The target is a putative non-specific serine/threonine protein kinase from Pentapetalae, or possibly one domain of it.

Target sequence: MERITWFFMIVYYYCCMASLTMAAQTNISTDQSALLALKSCITHDPQNKILSNWSTTTQVCNWAGVTCGAGHHRVTDLNISNFGLVGTIAPELGNLSFLVNMDFTNNNFHGSLPQELSRLRQLKFICFRLNRLMGIIPSWLGSLSKLQTINLRGNKFSGSIPTAMCNLSVLQVINLGYNQLSGTLRT

Starting binder sequence: MDEDNDNGITFKGDKFELKRKNGVVIETKEEAKKYIKKYEKIEDDDDDDKYFYQQLQFLKLYLKK

However plausible they look, all the structures and binding effects here are computed, not measured.

## Mutant 1: G8Q

The binder's G8, in its first strand, only grazes target I174 and N175. How is binding affected by G8Q?

Prediction: Very positively, and this mutant becomes the current lead. Q8 lies against target V173 and N175, and the binder repositions, with its N-terminal loop hydrogen-bonding to target R153. Glutamine probably adds contact surface and steadies the strand better than flexible glycine.

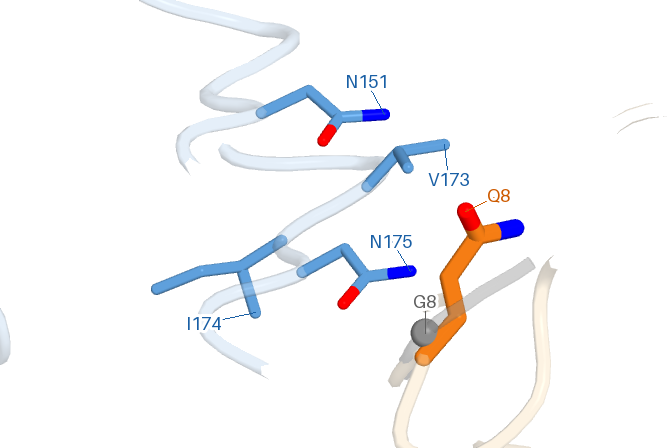
G8Q, with the old side chain gray, the new one orange, and target N151, V173, I174 and N175 blue. Only one of the repeated predictions is pictured each time, with dashes for its possible hydrogen bonds; the text goes by what most predictions agree on, which may be fewer bonds.

## Mutant 2: Y62R

In the binder's second helix, Y62 rests against target C166 and L171 and hydrogen-bonds to the L168 backbone. How would Y62R change engagement with the target?

Prediction: It weakens engagement. R62 merely brushes these residues and loses the hydrogen bond. This largely nonpolar patch seems to suit a ring better than a flexible, charged chain.

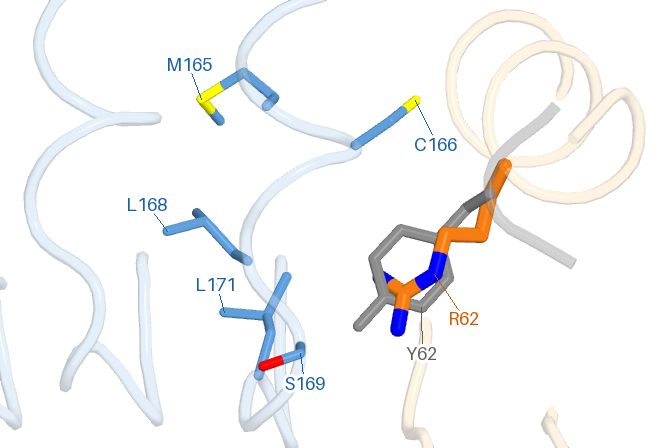
Y62R beside target C166, L168, S169 and L171.

## Mutant 3: D48V

The binder's D48, in the second helix, has no lasting contact with the target. In what direction, if any, would D48V move binding?

Prediction: Downward. V48 makes no lasting contact either, so direct contacts do not explain the result. Valine's poor fit to helices may play a part.

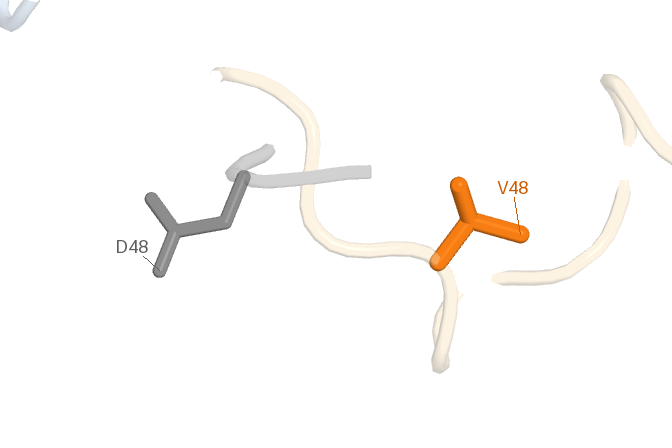
D48V, with the old binder overlaid on the new pose and no target residue near enough to draw.

## Mutant 4: D6S

In the binder's N-terminal loop, D6 forms a salt bridge and a backbone hydrogen bond with target R153, and hydrogen-bonds to and leans on target Y178. After D6S, how well does the binder bind?

Prediction: Probably less well than before. S6 still hydrogen-bonds to R153 but loses the salt bridge and Y178. Serine appears to lack the charge and reach to hold both.

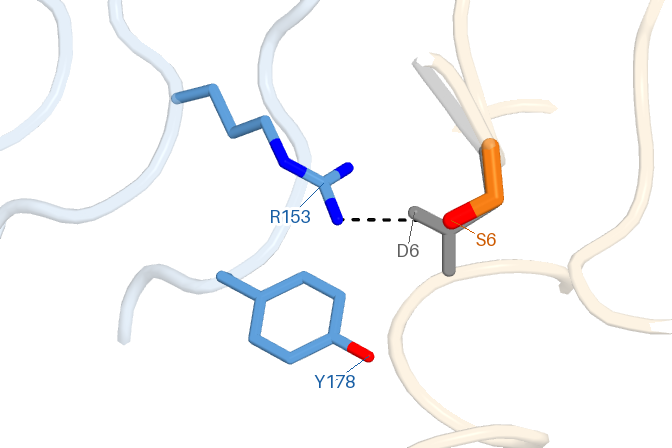
D6S with target R153 and Y178.

## Mutant 5: F58L

From the binder's second helix, F58 nestles among target I161, M165, C166, I174 and L185. How is binding affected by F58L?

Prediction: Negatively. L58 retains only I174. Leucine is hydrophobic too, but it seems too small to span this broad patch.

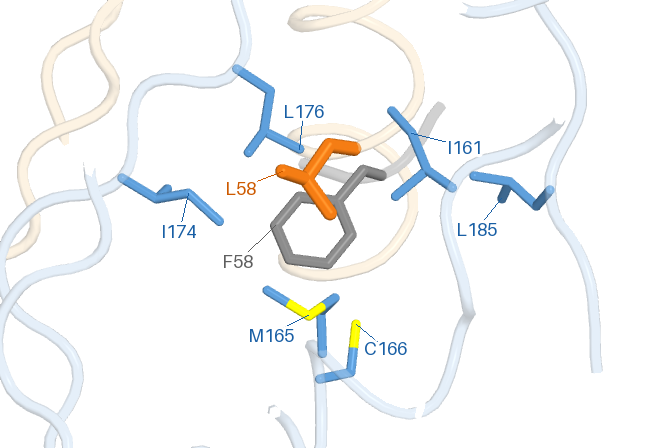
F58L among target I161, M165, C166, I174 and L185.

## Mutant 6: D4H

The binder's loop residue D4 makes a salt bridge with target R129 and a backbone hydrogen bond to target R153. How would D4H change engagement?

Prediction: It leaves engagement essentially unchanged, so the current lead stays. H4 lies against R129 and hydrogen-bonds to it, while its backbone bonds to target N175. These contacts may make up for the lost salt bridge.

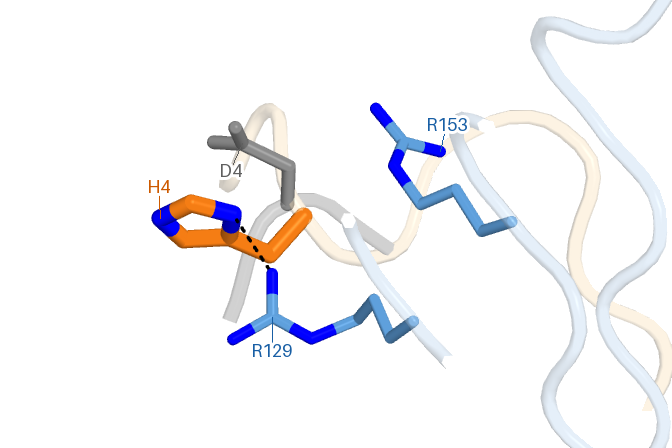
D4H near target R129 and R153.

## Mutant 7: F58Y

The binder's F58 covers the hydrophobic patch around target I161, M165 and I174, reaching C166 and L185. Which way, if any, would F58Y move binding?

Prediction: Downward. Y58 keeps I161, M165 and I174 and hydrogen-bonds to the M165 backbone, but loses C166 and L185. Accommodating a polar hydroxyl here probably costs more than its bond returns.

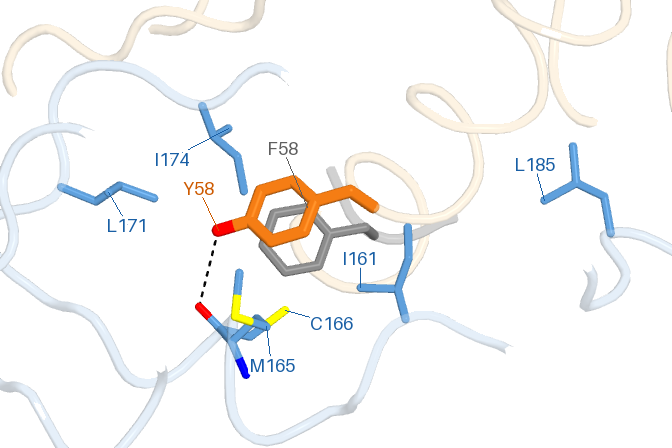
F58Y among target I161, M165, C166, I174 and L185.

## Mutant 8: Q54I

In the binder's second helix, Q54 contacts target S160 and I161 and hydrogen-bonds to the backbone of I161, S182 and G183. After Q54I, how well does the binder bind?

Prediction: Probably less well. I54 sits against target I161, L181 and S182, but its side chain cannot hydrogen-bond. The exposed target backbone likely needs a polar partner.

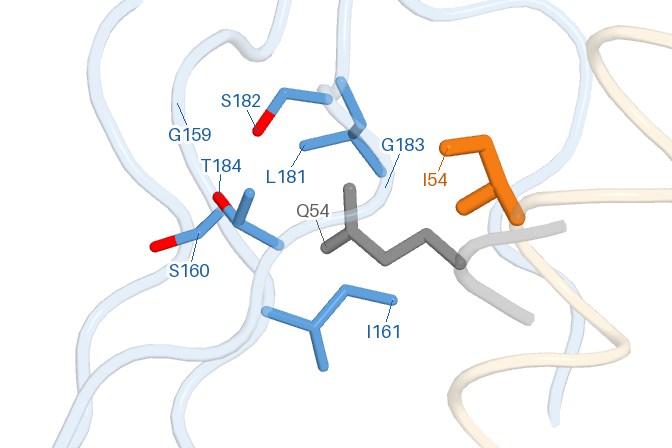
Q54I near target S160, I161, L181, S182 and G183.

## Mutant 9: Q57L

The binder's Q57, a turn further along that helix, leans on target L185. How is binding affected by Q57L?

Prediction: Positively, and the edit joins the current lead. L57 contacts target T184 as well as L185. A nonpolar side chain is probably a better partner for the target's leucine.

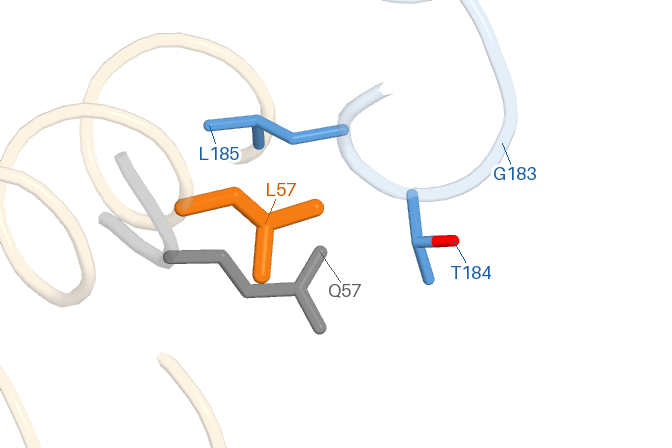
Q57L beside target G183, T184 and L185.

## Mutant 10: Q54E

In the current lead, Q54 lies against target I161 and S182. How would Q54E change engagement?

Prediction: It weakens engagement greatly, even though E54 hydrogen-bonds to the target backbone from Y178 to L181. Glutamate cannot donate hydrogen bonds as glutamine does, and partly burying its charge may be costly.

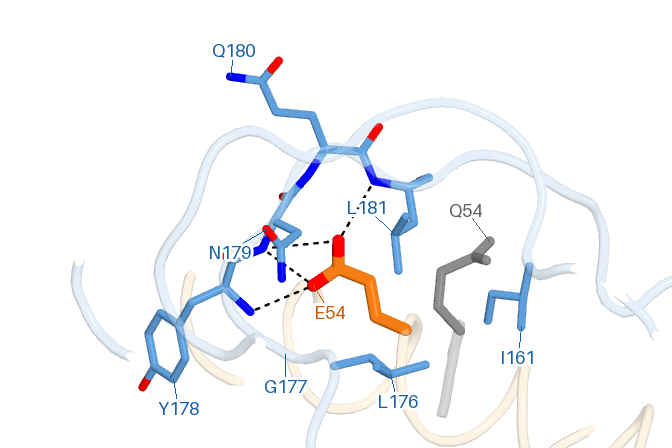
Q54E with target I161 and the stretch from L176 to L181.

## Mutant 11: N7Q/T10I

In the binder's first strand, N7 touches target G177, while T10 skims target Q172 and V173. In what direction, if any, would N7Q/T10I move binding?

Prediction: Downward. Q7 reaches target Y178 as well as G177, and I10 stays as peripheral as threonine was. The contacts do not explain the decline, and neither edit can be singled out.

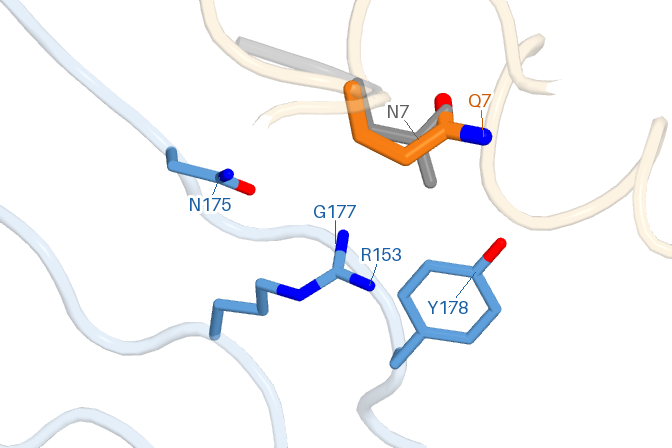
N7Q near target R153, N175, G177 and Y178.

## Mutant 12: N7Q/Q55V

The binder's N7 touches target G177, and Q55, in the second helix, has no consistent target partner in the current lead. After N7Q/Q55V, how well does the binder bind?

Prediction: Probably about as well as before, and neither edit is kept. Q7 contacts target G177 and Y178 and hydrogen-bonds to the Y178 backbone, while V55 just grazes target I161. This hints that T10I hurt the previous mutant, though V55 could instead be offsetting a cost of Q7.

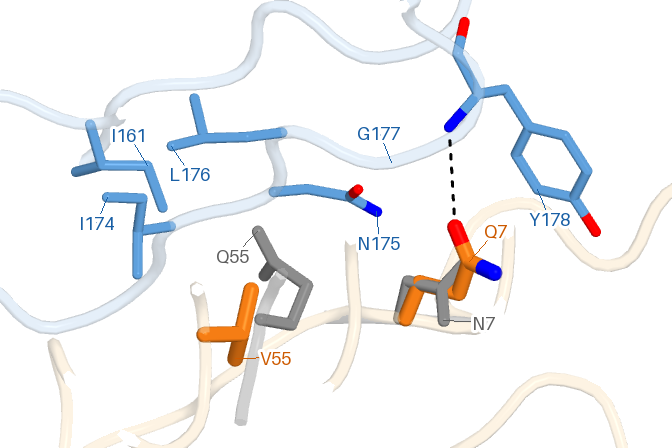
N7Q/Q55V with target I161, N175, G177 and Y178.

## Mutant 13: L57A

The binder's L57 rests against target T184 and L185. How is binding affected by L57A?

Prediction: Negatively. A57 reaches only L185. Together with Q57L, this suggests that the position benefits from both nonpolar character and bulk.

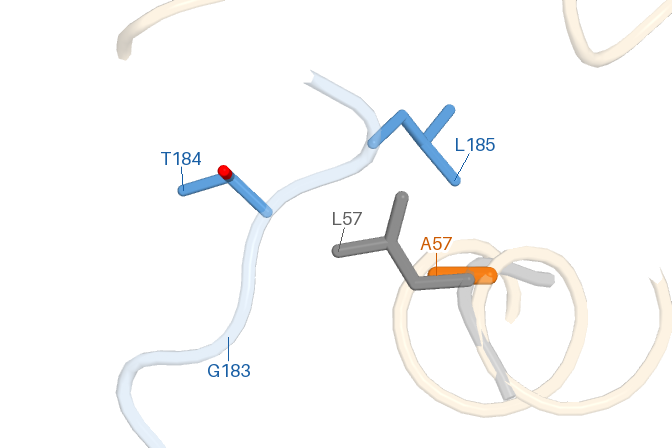
L57A beside target T184 and L185.

## Mutant 14: D6Y

The binder's D6 pairs with the charge of target R153, hydrogen-bonds to target Y178, and uses its backbone to bond to R153 and N175. How would D6Y change engagement?

Prediction: It weakens engagement sharply. Y6 keeps only the backbone bond to R153. As with serine, losing the carboxylate probably hurts, and a bulky ring may fit poorly too.

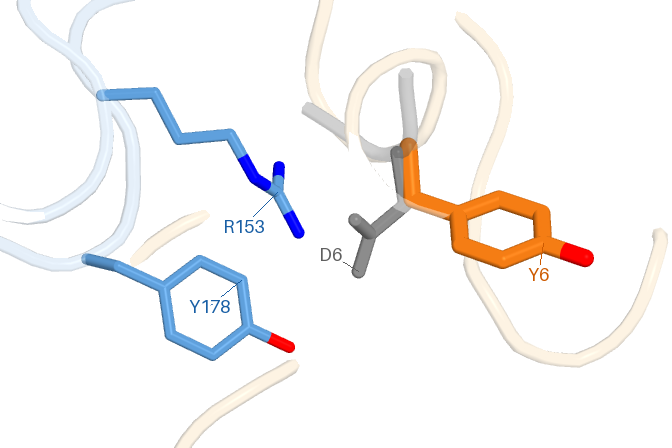
D6Y with target R153 and Y178.

## Mutant 15: E3R/L61F

The backbone of binder E3, in the N-terminal loop, hydrogen-bonds to target R153. Binder L61, in the second helix, contacts target T163, C166 and L185. Which way, if any, would E3R/L61F move binding?

Prediction: It stays about where it was, and the current lead stands. R3 preserves the backbone bond, which needs no particular side chain, while F61 keeps only L185. Both edits may be tolerated, or their effects may cancel.

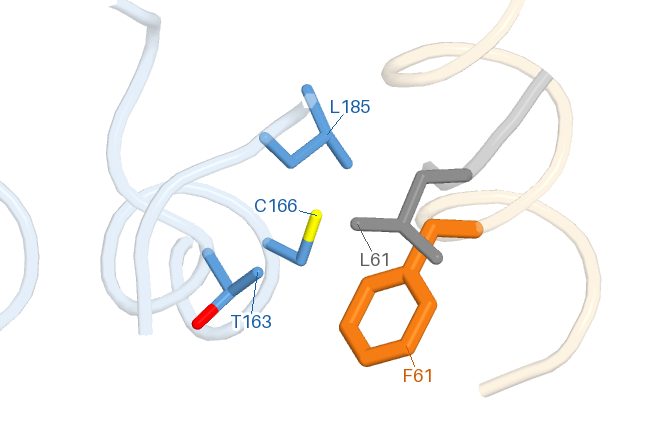
L61F near target T163, C166 and L185.

## Mutant 16: D4E/N7L

The binder's D4 has a salt bridge to target R129 and a backbone bond to target R153, and its N7 touches target G177. After D4E/N7L, how well does the binder bind?

Prediction: Probably better than before, and both edits enter the current lead. E4 lies against R129 without the salt bridge, and L7 covers target G177 and Y178. Leucine against the tyrosine ring is a plausible gain, but neither edit is tested alone.

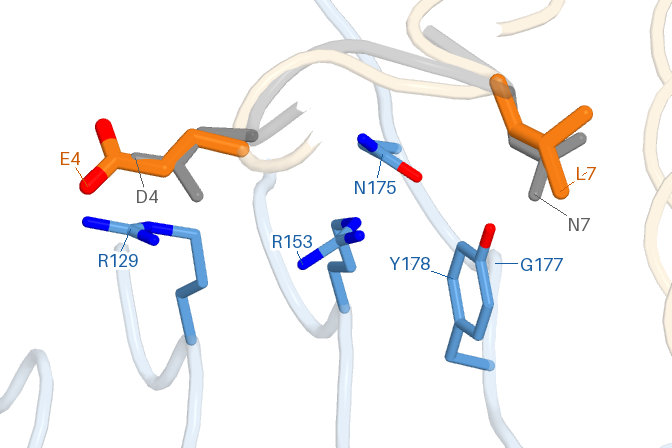
D4E/N7L with target R129, R153, G177 and Y178.

## Mutant 17: I9W

In the binder's first strand, I9 pairs backbone to backbone with target I174 and nestles against it. How is binding affected by I9W?

Prediction: Very negatively. The mutant cannot be placed reliably on the target, so its contacts are uncertain. Tryptophan may be too large to let the strands pair.

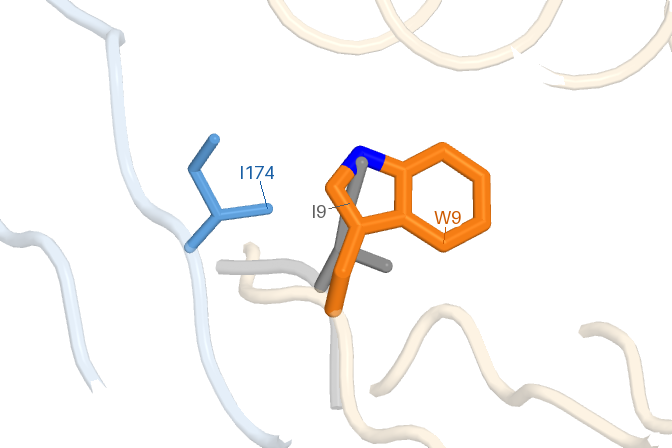
I9W beside target I174.

## Mutant 18: D6G/D48R

The binder's D6 leans on and hydrogen-bonds to target Y178, and its backbone bonds to target N175. Binder D48 only brushes Y178. How would D6G/D48R change engagement?

Prediction: It weakens engagement severely. The binder moves on the target, G6 holds no lasting contact, and R48 merely skims target G183. Losing D6 is a likely cause given the earlier mutants, but D48V also hurt, so either edit or both may be responsible.

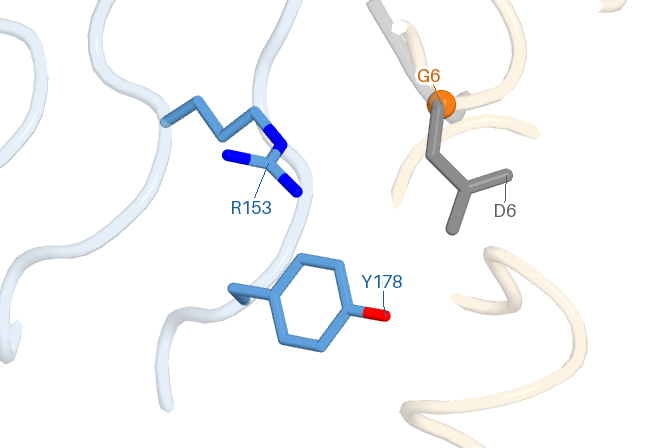
D6G near target R153 and Y178.

## What this target wants

The best design overall is mutant 16, which carries D4E/N7L/G8Q/Q57L and is predicted to bind far better than the starting design.

Final binder sequence: MDEENDLQITFKGDKFELKRKNGVVIETKEEAKKYIKKYEKIEDDDDDDKYFYQQLLFLKLYLKK

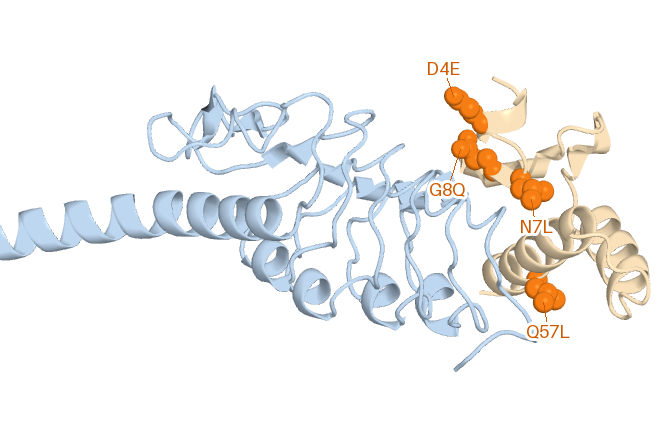
The final complex, with the target pale blue, the binder pale orange, and side chains that differ from the start as orange spheres.

The predictions favor a binder strand that pairs with the target's backbone, through binder I9 to target I174 and binder F11 to target Q172. Glutamine is much preferred to glycine at binder position 8, and tryptophan is best avoided at 9. Just before the strand, they favor aspartate at 6, near target R153 and Y178. Leucine at 7 with glutamate at 4 is favored as a pair, and the salt bridge to target R129 appears dispensable.

On the binder's second helix, the predictions favor nonpolar side chains of the right size: leucine at 57 against target L185, and phenylalanine at 58, in preference to leucine or tyrosine, over target I161, M165 and I174. Tyrosine is preferred to arginine at 62, beside target C166 and L171. Binder position 54 faces target backbone and does best with neutral, polar glutamine, so isoleucine and especially glutamate are best avoided there. Even binder D48, with almost no target contact, seems safest left alone.